A protein surface that mixes charged side chains with small nonpolar ones poses a chemical problem: a binder must replace the water around the polar groups with suitable partners while fitting closely over the rest. Our example is a largely helical site on a YlxR family protein from Bacillota, and the binder is a nanobody. Every structure and outcome here is a computed prediction, and none comes from an assay.

Target sequence: MDAGNKNPGGAGAPKKDSQPKKKTKRVPERRCIGCGETKPKPELIRVVRSPDGEVFIDPTGKKSGRGAYICRKSTCLKRSFKSKQLGRNLNCGIPEEVLKRLSEEIADVLAAGESTK

Starting nanobody: EVQLAESGGGLVEPGGSLRLSCAASGRTSSIISMGWGRQAPGKQRELVATIHNSGREYYVDSVKGRFTISRDNAKNTVYLQMNSLKPEDTAVYYCNALREEGDYWIPASWGQGTQVTVSS

A model of the two together, with the target as the first chain:
Amino acid sequence: MDAGNKNPGGAGAPKKDSQPKKKTKRVPERRCIGCGETKPKPELIRVVRSPDGEVFIDPTGKKSGRGAYICRKSTCLKRSFKSKQLGRNLNCGIPEEVLKRLSEEIADVLAAGESTK
Amino acid sequence: EVQLAESGGGLVEPGGSLRLSCAASGRTSSIISMGWGRQAPGKQRELVATIHNSGREYYVDSVKGRFTISRDNAKNTVYLQMNSLKPEDTAVYYCNALREEGDYWIPASWGQGTQVTVSS
Repeated sequence: MDAGNKNPGGAGAPKKDSQPKKKTKRVPERRCIGCGETKPKPELIRVVRSPDGEVFIDPTGKKSGRGAYICRKSTCLKRSFKSKQLGRNLNCGIPEEVLKRLSEEIADVLAAGESTK
Repeated sequence: EVQLAESGGGLVEPGGSLRLSCAASGRTSSIISMGWGRQAPGKQRELVATIHNSGREYYVDSVKGRFTISRDNAKNTVYLQMNSLKPEDTAVYYCNALREEGDYWIPASWGQGTQVTVSS
């Protein structure tokens, strides 16, 4: 009745650390396309391609369009570009000029994040 | 690492102007953006303005049209021209910079700050 069973441990109340799904209000999680880690949405920032085809940083997550998520770290944007995951996830080419602008938009978010404490 | 030195703060009446300066020294060749944040008493620090190597500027909504950021690349110095100052602009203003090394972005530490006080 142990590890290979659907009911792990038999503690009557379900534990949240192994399979937290749809039991309580919880923050949605997304995968960072830079490092591959899954994190709560507030720890990530959305990059979006709008219906008009423009690519930009969407700090609120509310903009219409095809989106992907990256960590609020400078390295994850660059990794997603170098691995070509950014273009694949947004279904468009990412010119260097656009990457530079996205980098600048992320830098602004990073500066704001450092001041939250 | 980069060292940042802020100056230009002071006491000014509402509607007045001040010009802040921030000089960067050290490993300045890798700087990709410089900017300003501010922290008012009892509030969290907020980003105010940024200027990037591309020339793109960012401003928080509360200062758009009143503040202008500019940079002198020969001196590695950024300026914040603050016009039409309001009491809510009262804060310690901090300079910051972002550097790029290899595949990594490295924020510089914020400077000591310079006090701006807007009161009648």

Numbering runs sequentially along each chain, not by an antibody scheme. At the start, the binder's CDR2 loop faces the target's Glu104 and Asp108, while CDR3 reaches from the target's Ser74 and Lys78 to its Ile106, Ala107 and Leu110. Each round makes substitutions in the incumbent, the best binder so far, and is judged against it.

Round 1 tries Asp103His, and predicted binding is essentially unchanged. In CDR3, the aspartate only grazes the target's Thr75; histidine rests against it and makes a backbone hydrogen bond with neighbouring Ser74. The binder's Glu100, however, loses its salt bridge to the target's Lys78, which may offset the gain. The starting design stays.

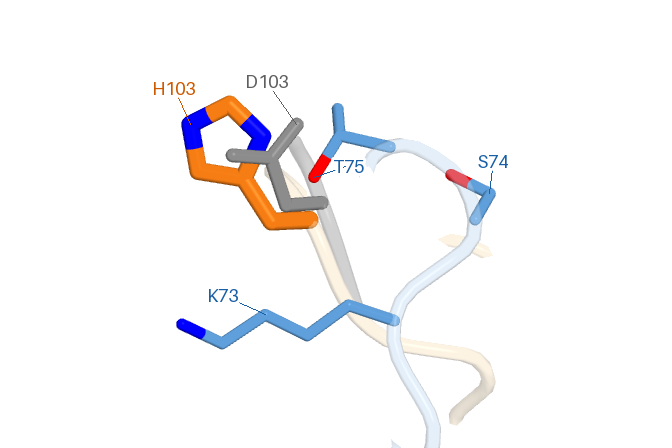
Asp103His near target Lys73, Ser74 and Thr75, with the old binder overlaid on the new pose (old side chain gray, new orange, target residues blue). In every panel, a dashed line is a polar contact in that particular model; the text goes by what most predictions agree on, which may be fewer bonds.

Round 2, Arg56Asn, makes no appreciable difference to predicted binding. This CDR2 arginine forms salt bridges with the target's Glu104 and Asp108, whereas asparagine contacts only Glu104, through packing and a hydrogen bond. A neutral donor apparently suffices in this setting. The incumbent keeps its arginine.

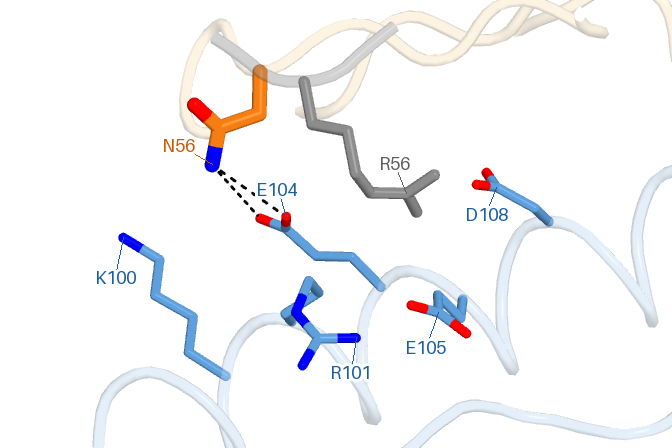
Arg56Asn with target Arg101, Glu104 and Asp108.

Round 3 combines His52Phe with Tyr104Glu and comes out far behind in the prediction. The variant cannot be placed reliably, so its contacts are unknown. Phenylalanine cannot supply the hydrogen bond that histidine makes to the target's Asp108, and glutamate adds charge where tyrosine brushed the target's Ser74. Either could be responsible.

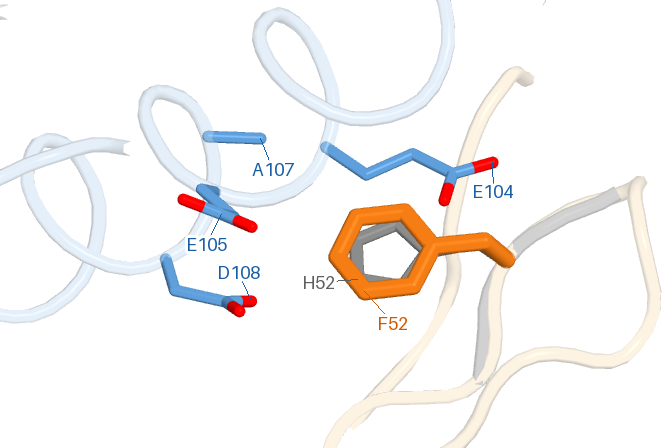
His52Phe near target Glu104 and Asp108, with the variant overlaid on the earlier design's pose.

In round 4, Asp103Gly is predicted to boost binding greatly. Where aspartate made only glancing contact, the glycine backbone hydrogen-bonds to the backbones of the target's Ser74 and Thr75. With no side chain and more freedom to bend, glycine probably lets the loop settle against the beginning of this helix. The variant becomes the incumbent.

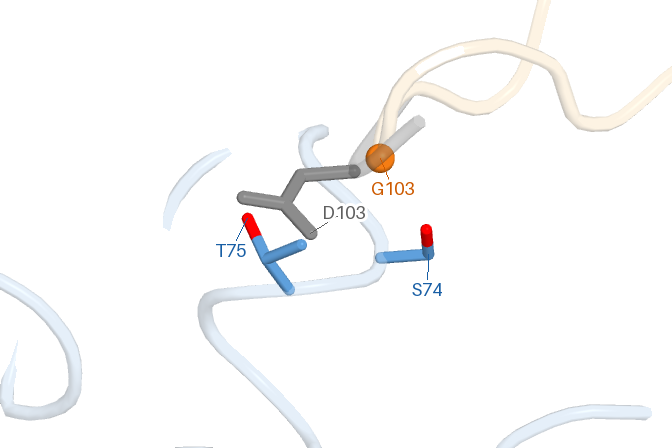
Asp103Gly at target Ser74 and Thr75, with the old binder overlaid on the new pose.

Round 5 pairs Asn96Arg with Tyr104Lys, and predicted binding is reduced. Arginine, longer than asparagine, lies against the target's Ala111 and forms a salt bridge with its Glu114. But lysine gives up the tyrosine's contact with the target's Lys73, and the binder's Thr50 loses its hydrogen bond to the target's Asp108. An added salt bridge does not guarantee a net gain.

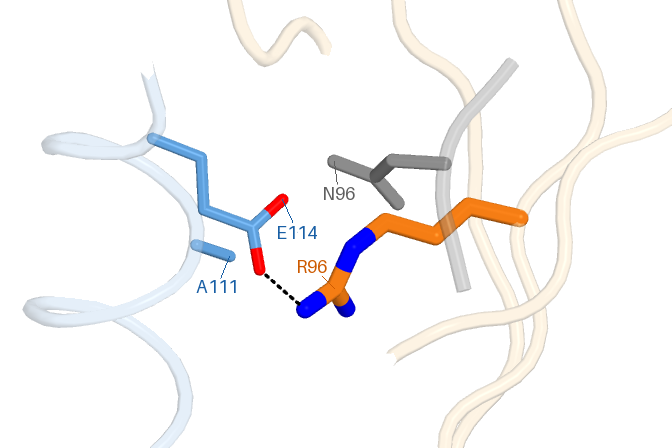
Asn96Arg with target Ala111 and Glu114.

Leu98Val and Gly103Asp, together in round 6, come out behind in the prediction. Valine touches the target's Ala107 as leucine did, and aspartate keeps the backbone bonds while leaning on the target's Thr75. The contacts do not explain the decline.

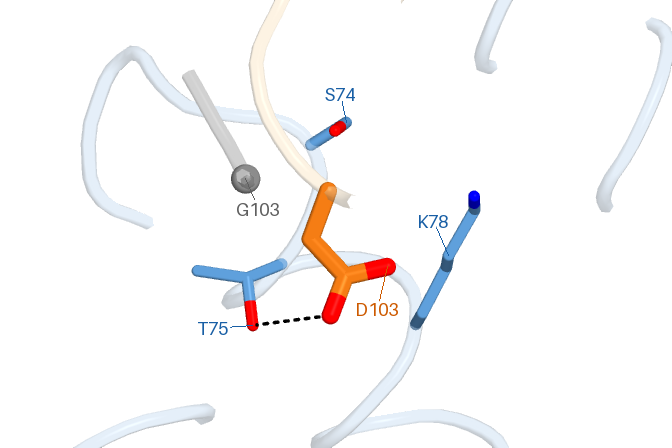
Gly103Asp with target Ser74, Thr75 and Lys78.

Round 7, Leu98Phe with Gly103Asp, is predicted to diminish binding sharply. The ring reaches beyond the target's Ala107 to Leu110, while aspartate loses the backbone bond to the target's Thr75. Only position 98 differs from round 6, so with aspartate present, valine seems a better fit than phenylalanine.

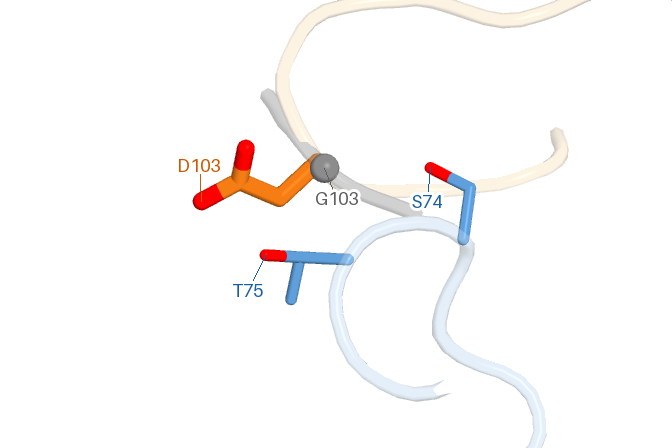
Gly103Asp with target Ser74 and Thr75.

With Leu98Tyr and Tyr104Arg in round 8, predicted binding falls. The new tyrosine spreads from the target's Ala107 onto Leu110 and Ala111, but the arginine brings positive charge close to the target's Lys73. The binder's Arg56 also nears the target's Arg101, and binder Thr50 loses its hydrogen bond. Repulsion may outweigh the broader packing.

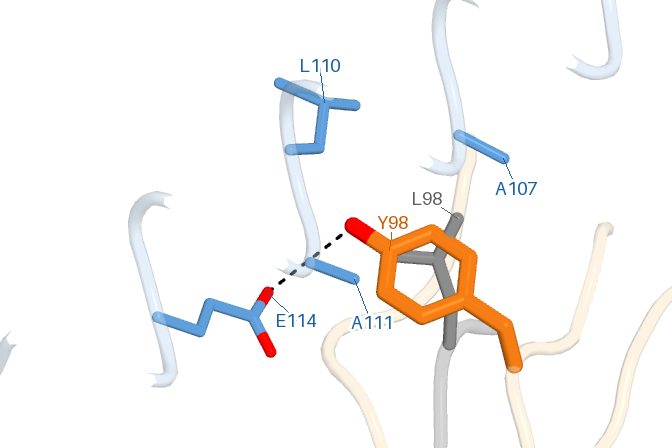
Leu98Tyr with target Ala107, Leu110 and Ala111.

Round 9 brings Thr50Ser and Leu98Val, and predicted binding is improved. Both smaller side chains keep their partners on the target: serine bonds to Asp108 and valine meets Ala107. The binder's His52 gains a hydrogen bond to the backbone of the target's Glu104, perhaps reflecting a closer fit. Neither substitution can be credited alone, and both enter the incumbent.

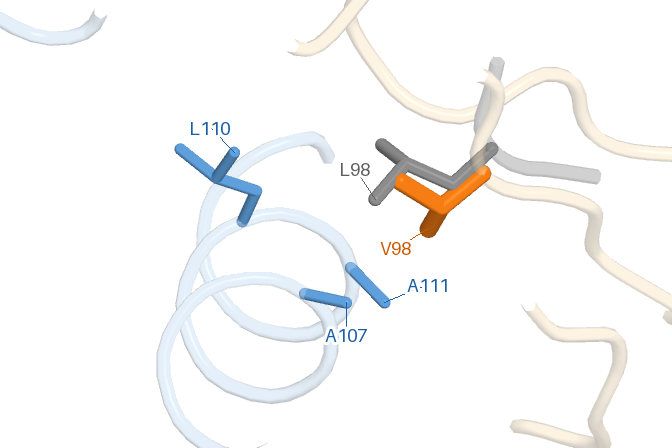
Leu98Val with target Ala107, Leu110 and Ala111.

His52Thr, in round 10, comes out far behind in the prediction. Histidine spans the target's Glu104 and Asp108; threonine still bonds to Glu104 but not to Asp108, and the binder's framework Leu47 loses touch with that aspartate too. The histidine's reach and hydrogen bonding probably hold CDR2 along this acidic helix.

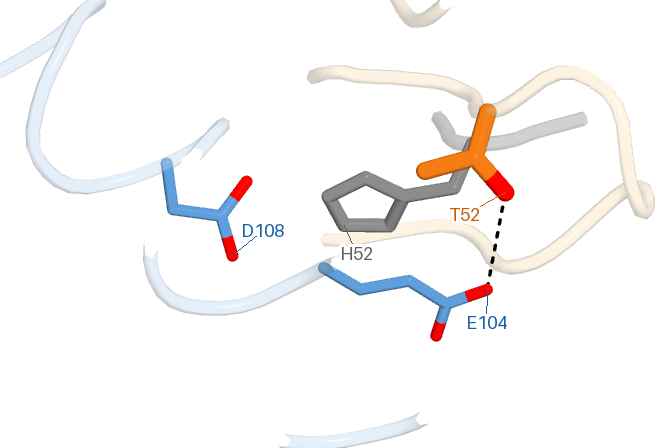
His52Thr with target Glu104 and Asp108.

Round 11 tests Ser33Arg with Pro107Leu, leaving predicted binding about level. In CDR1, arginine turns a faint contact with the target's Ala107 into a firm one and adds a salt bridge to its Asp108. Leucine extends the proline's contact with the target's Glu114 to Ala111, which the binder's Trp110 relinquishes. The extra contacts bring no clear benefit, and neither substitution is kept.

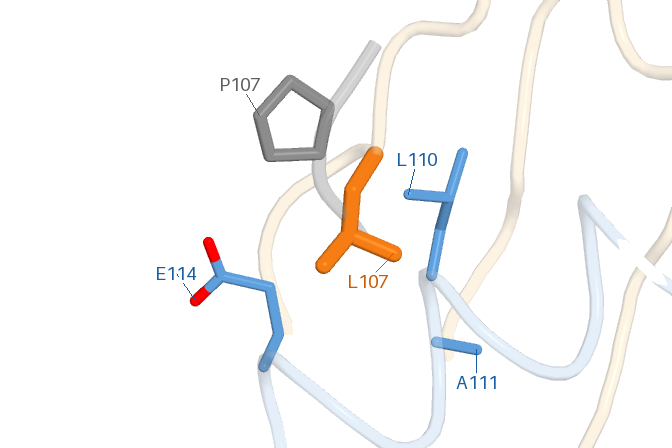
Pro107Leu with target Leu110, Ala111 and Glu114.

For Tyr104Met in round 12, the prediction hardly moves. Methionine lies against the target's Lys73 as tyrosine did, although a backbone hydrogen bond to the target's Ser74 disappears. An uncharged side chain alongside the lysine seems to be enough, with or without a ring. Tyrosine stays.

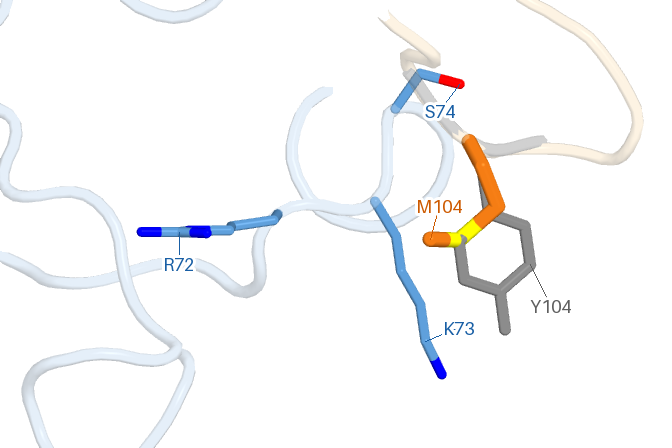
Tyr104Met with target Arg72, Lys73 and Ser74.

Round 13 makes Gly103Asp alone, and predicted binding is greatly reduced. Aspartate presses on the target's Thr75 but loses the backbone bond to it, and the binder's His52 loses its bond to the backbone of the target's Glu104. This isolates the cost of aspartate, which probably also weighed on rounds 6 and 7.

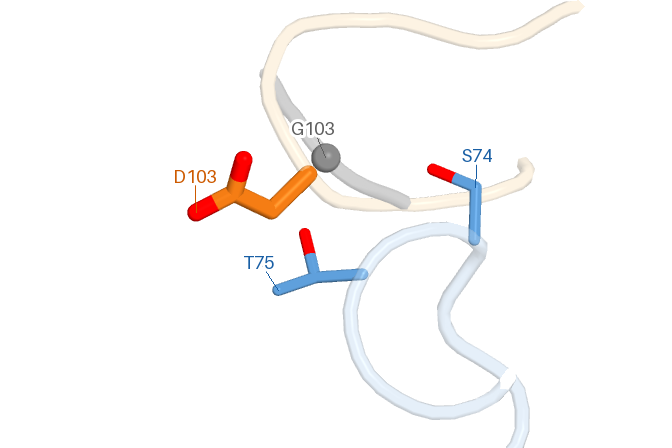
Gly103Asp with target Ser74 and Thr75.

In round 14, Trp105Asp with Ala108Tyr is predicted to diminish binding severely. Tryptophan nestles among the target's Arg72, Lys73, Ser74, Leu77, Ile106 and Leu110; aspartate manages only a hydrogen bond to Ser74 and contact with Leu110. Tyrosine finds no steady partner where alanine skimmed the target's Ala111. Putting a small charged group in a partly hydrophobic pocket is the likelier cause, though it is not tested alone.

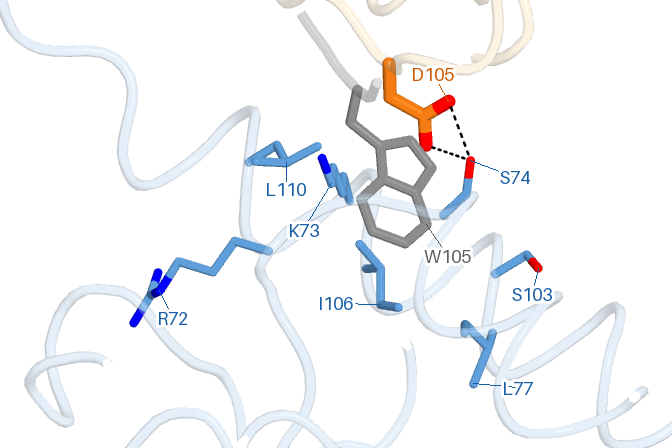
Trp105Asp with target Ser74, Leu77, Ile106 and Leu110.

Round 15, Ser50Thr with Ser54Arg, comes out ahead in the prediction. Threonine keeps the hydrogen bond to the target's Asp108 and adds packing there. At position 54, serine's hydrogen bond to the target's Glu104 gives way to salt bridges with both Glu97 and Glu104, plus contact with Lys100. The binder's Trp105 also gains a hydrogen bond to the target's Ser103, while binder His52 loses its backbone partner. A long cation suits these acids, but the credit belongs to the pair, which is carried forward.

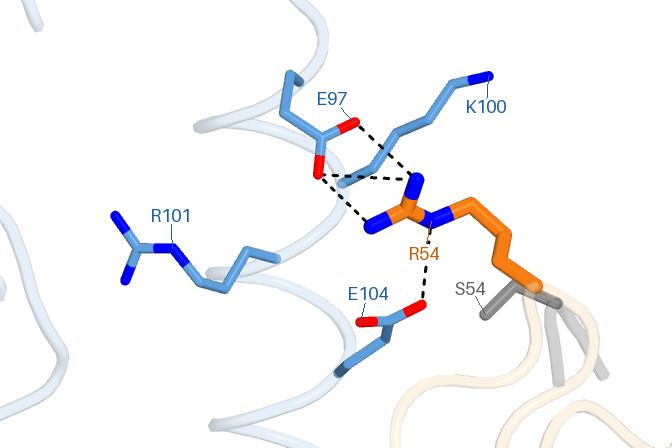
Ser54Arg with target Glu97, Lys100 and Glu104.

Under Gly103Asp and Trp105Phe in round 16, predicted binding drops steeply. Aspartate loses the backbone-to-backbone bonds with the target's Ser74 and Thr75. Phenylalanine still meets the target's Ile106 and Leu110, but no longer its Arg72, Lys73 or Leu77, and lacks the indole NH to bond with Ser103. Since aspartate is costly by itself, the smaller ring's share is uncertain.

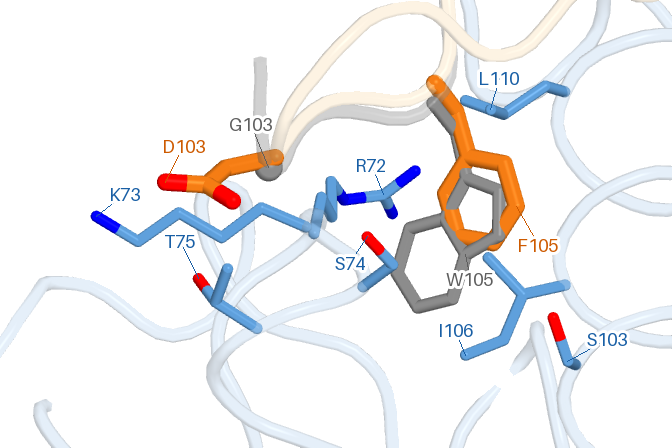
Trp105Phe and Gly103Asp with target Ser74, Thr75, Ser103, Ile106 and Leu110.

Round 17 joins Arg56Tyr to Tyr104Asp and finishes far behind in the prediction. The new tyrosine forfeits the salt bridges to the target's Glu104 and Asp108, and aspartate is left only loosely touching the target's Lys73 and Ser74. Both loops lose contact, so the blame cannot be divided.

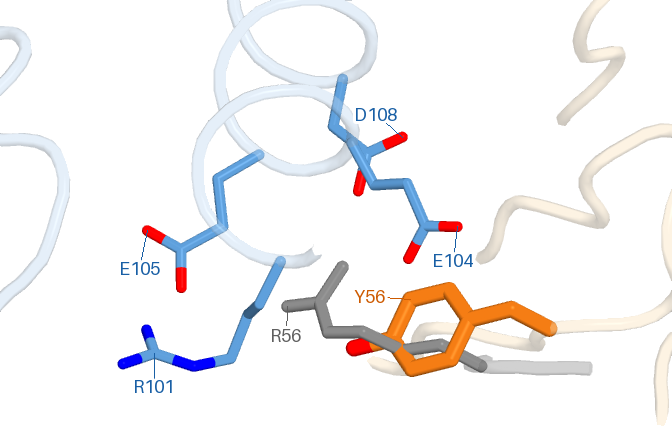
Arg56Tyr with target Arg101, Glu104 and Asp108.

Arg56Ser and Glu100Leu, in round 18, are predicted to diminish binding markedly. Serine offers only a hydrogen bond to the target's Glu104. Leucine still touches the target's Ser74 but cannot keep the glutamate's hydrogen bond to it or the salt bridge to Lys78. Given the tolerance of asparagine in round 2, the lost glutamate may matter more, though serine is shorter and the incumbent has since changed.

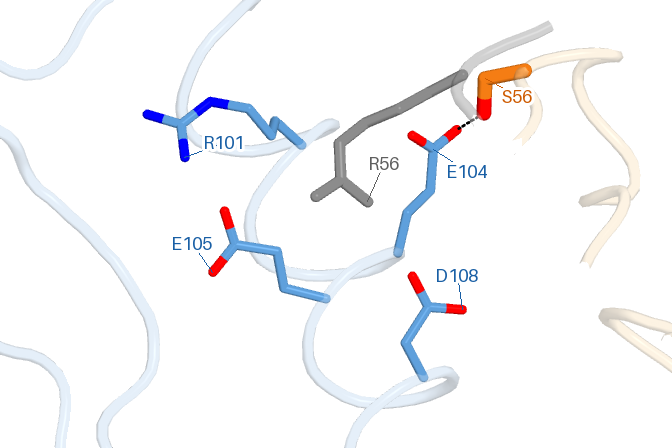
Arg56Ser with target Arg101, Glu104 and Asp108.

Round 19 combines Tyr58Asn with Glu100Ile, and predicted binding is much reduced. Asparagine gains a hydrogen bond to the target's Asp108, which tyrosine scarcely reached, but the binder's Thr50 and Leu47 lose their contacts there. Isoleucine, like leucine, drops the polar links to the target's Ser74 and Lys78. The recurrence suggests that the glutamate matters, without proving it.

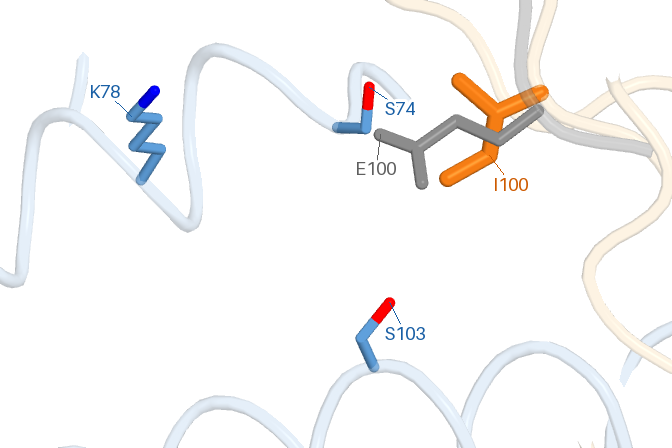
Glu100Ile with target Ser74, Lys78 and Ser103.

The best design is the one from round 15. It carries Ser54Arg, Leu98Val and Asp103Gly, with threonine restored at position 50. Its interface is modelled with confidence, and it comes out far ahead of the start in predicted binding.

Final nanobody: EVQLAESGGGLVEPGGSLRLSCAASGRTSSIISMGWGRQAPGKQRELVATIHNRGREYYVDSVKGRFTISRDNAKNTVYLQMNSLKPEDTAVYYCNAVREEGGYWIPASWGQGTQVTVSS

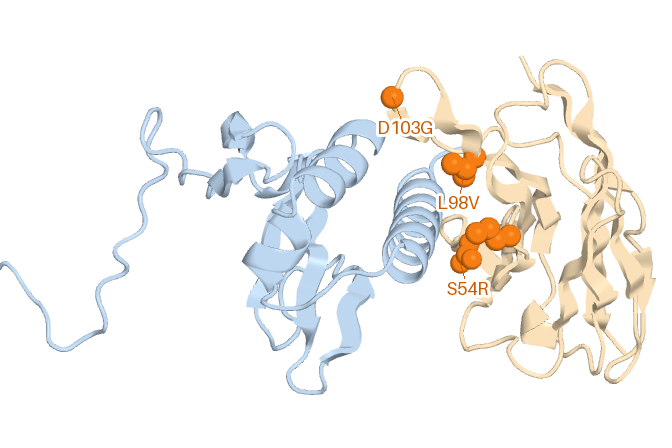
The whole final complex, with the target pale blue, the binder pale orange and side chains that differ from the start as orange spheres.

What does this target want? The predictions most clearly favor glycine at binder position 103, against the backbone of the target's Ser74 and Thr75, and histidine at 52, spanning the target's Glu104 and Asp108. Along that acidic helix they favor hydrogen-bond donors: threonine or serine at binder position 50, arginine at 54, and arginine or perhaps asparagine at 56. Paired substitutions give weaker support for tryptophan at 105 in the pocket by the target's Leu77, Ile106 and Leu110, glutamate at 100 facing its Ser74 and Lys78, compact valine at 98 over its Ala107, and uncharged tyrosine or methionine at 104 beside its Lys73.

The predictions argue against aspartate at binder position 103 and threonine at 52 and, more tentatively, against charge at 104, hydrophobic residues at 100, aromatic rings at 98 and anything smaller than tryptophan at 105. They favor keeping these contacts intact over simply adding more.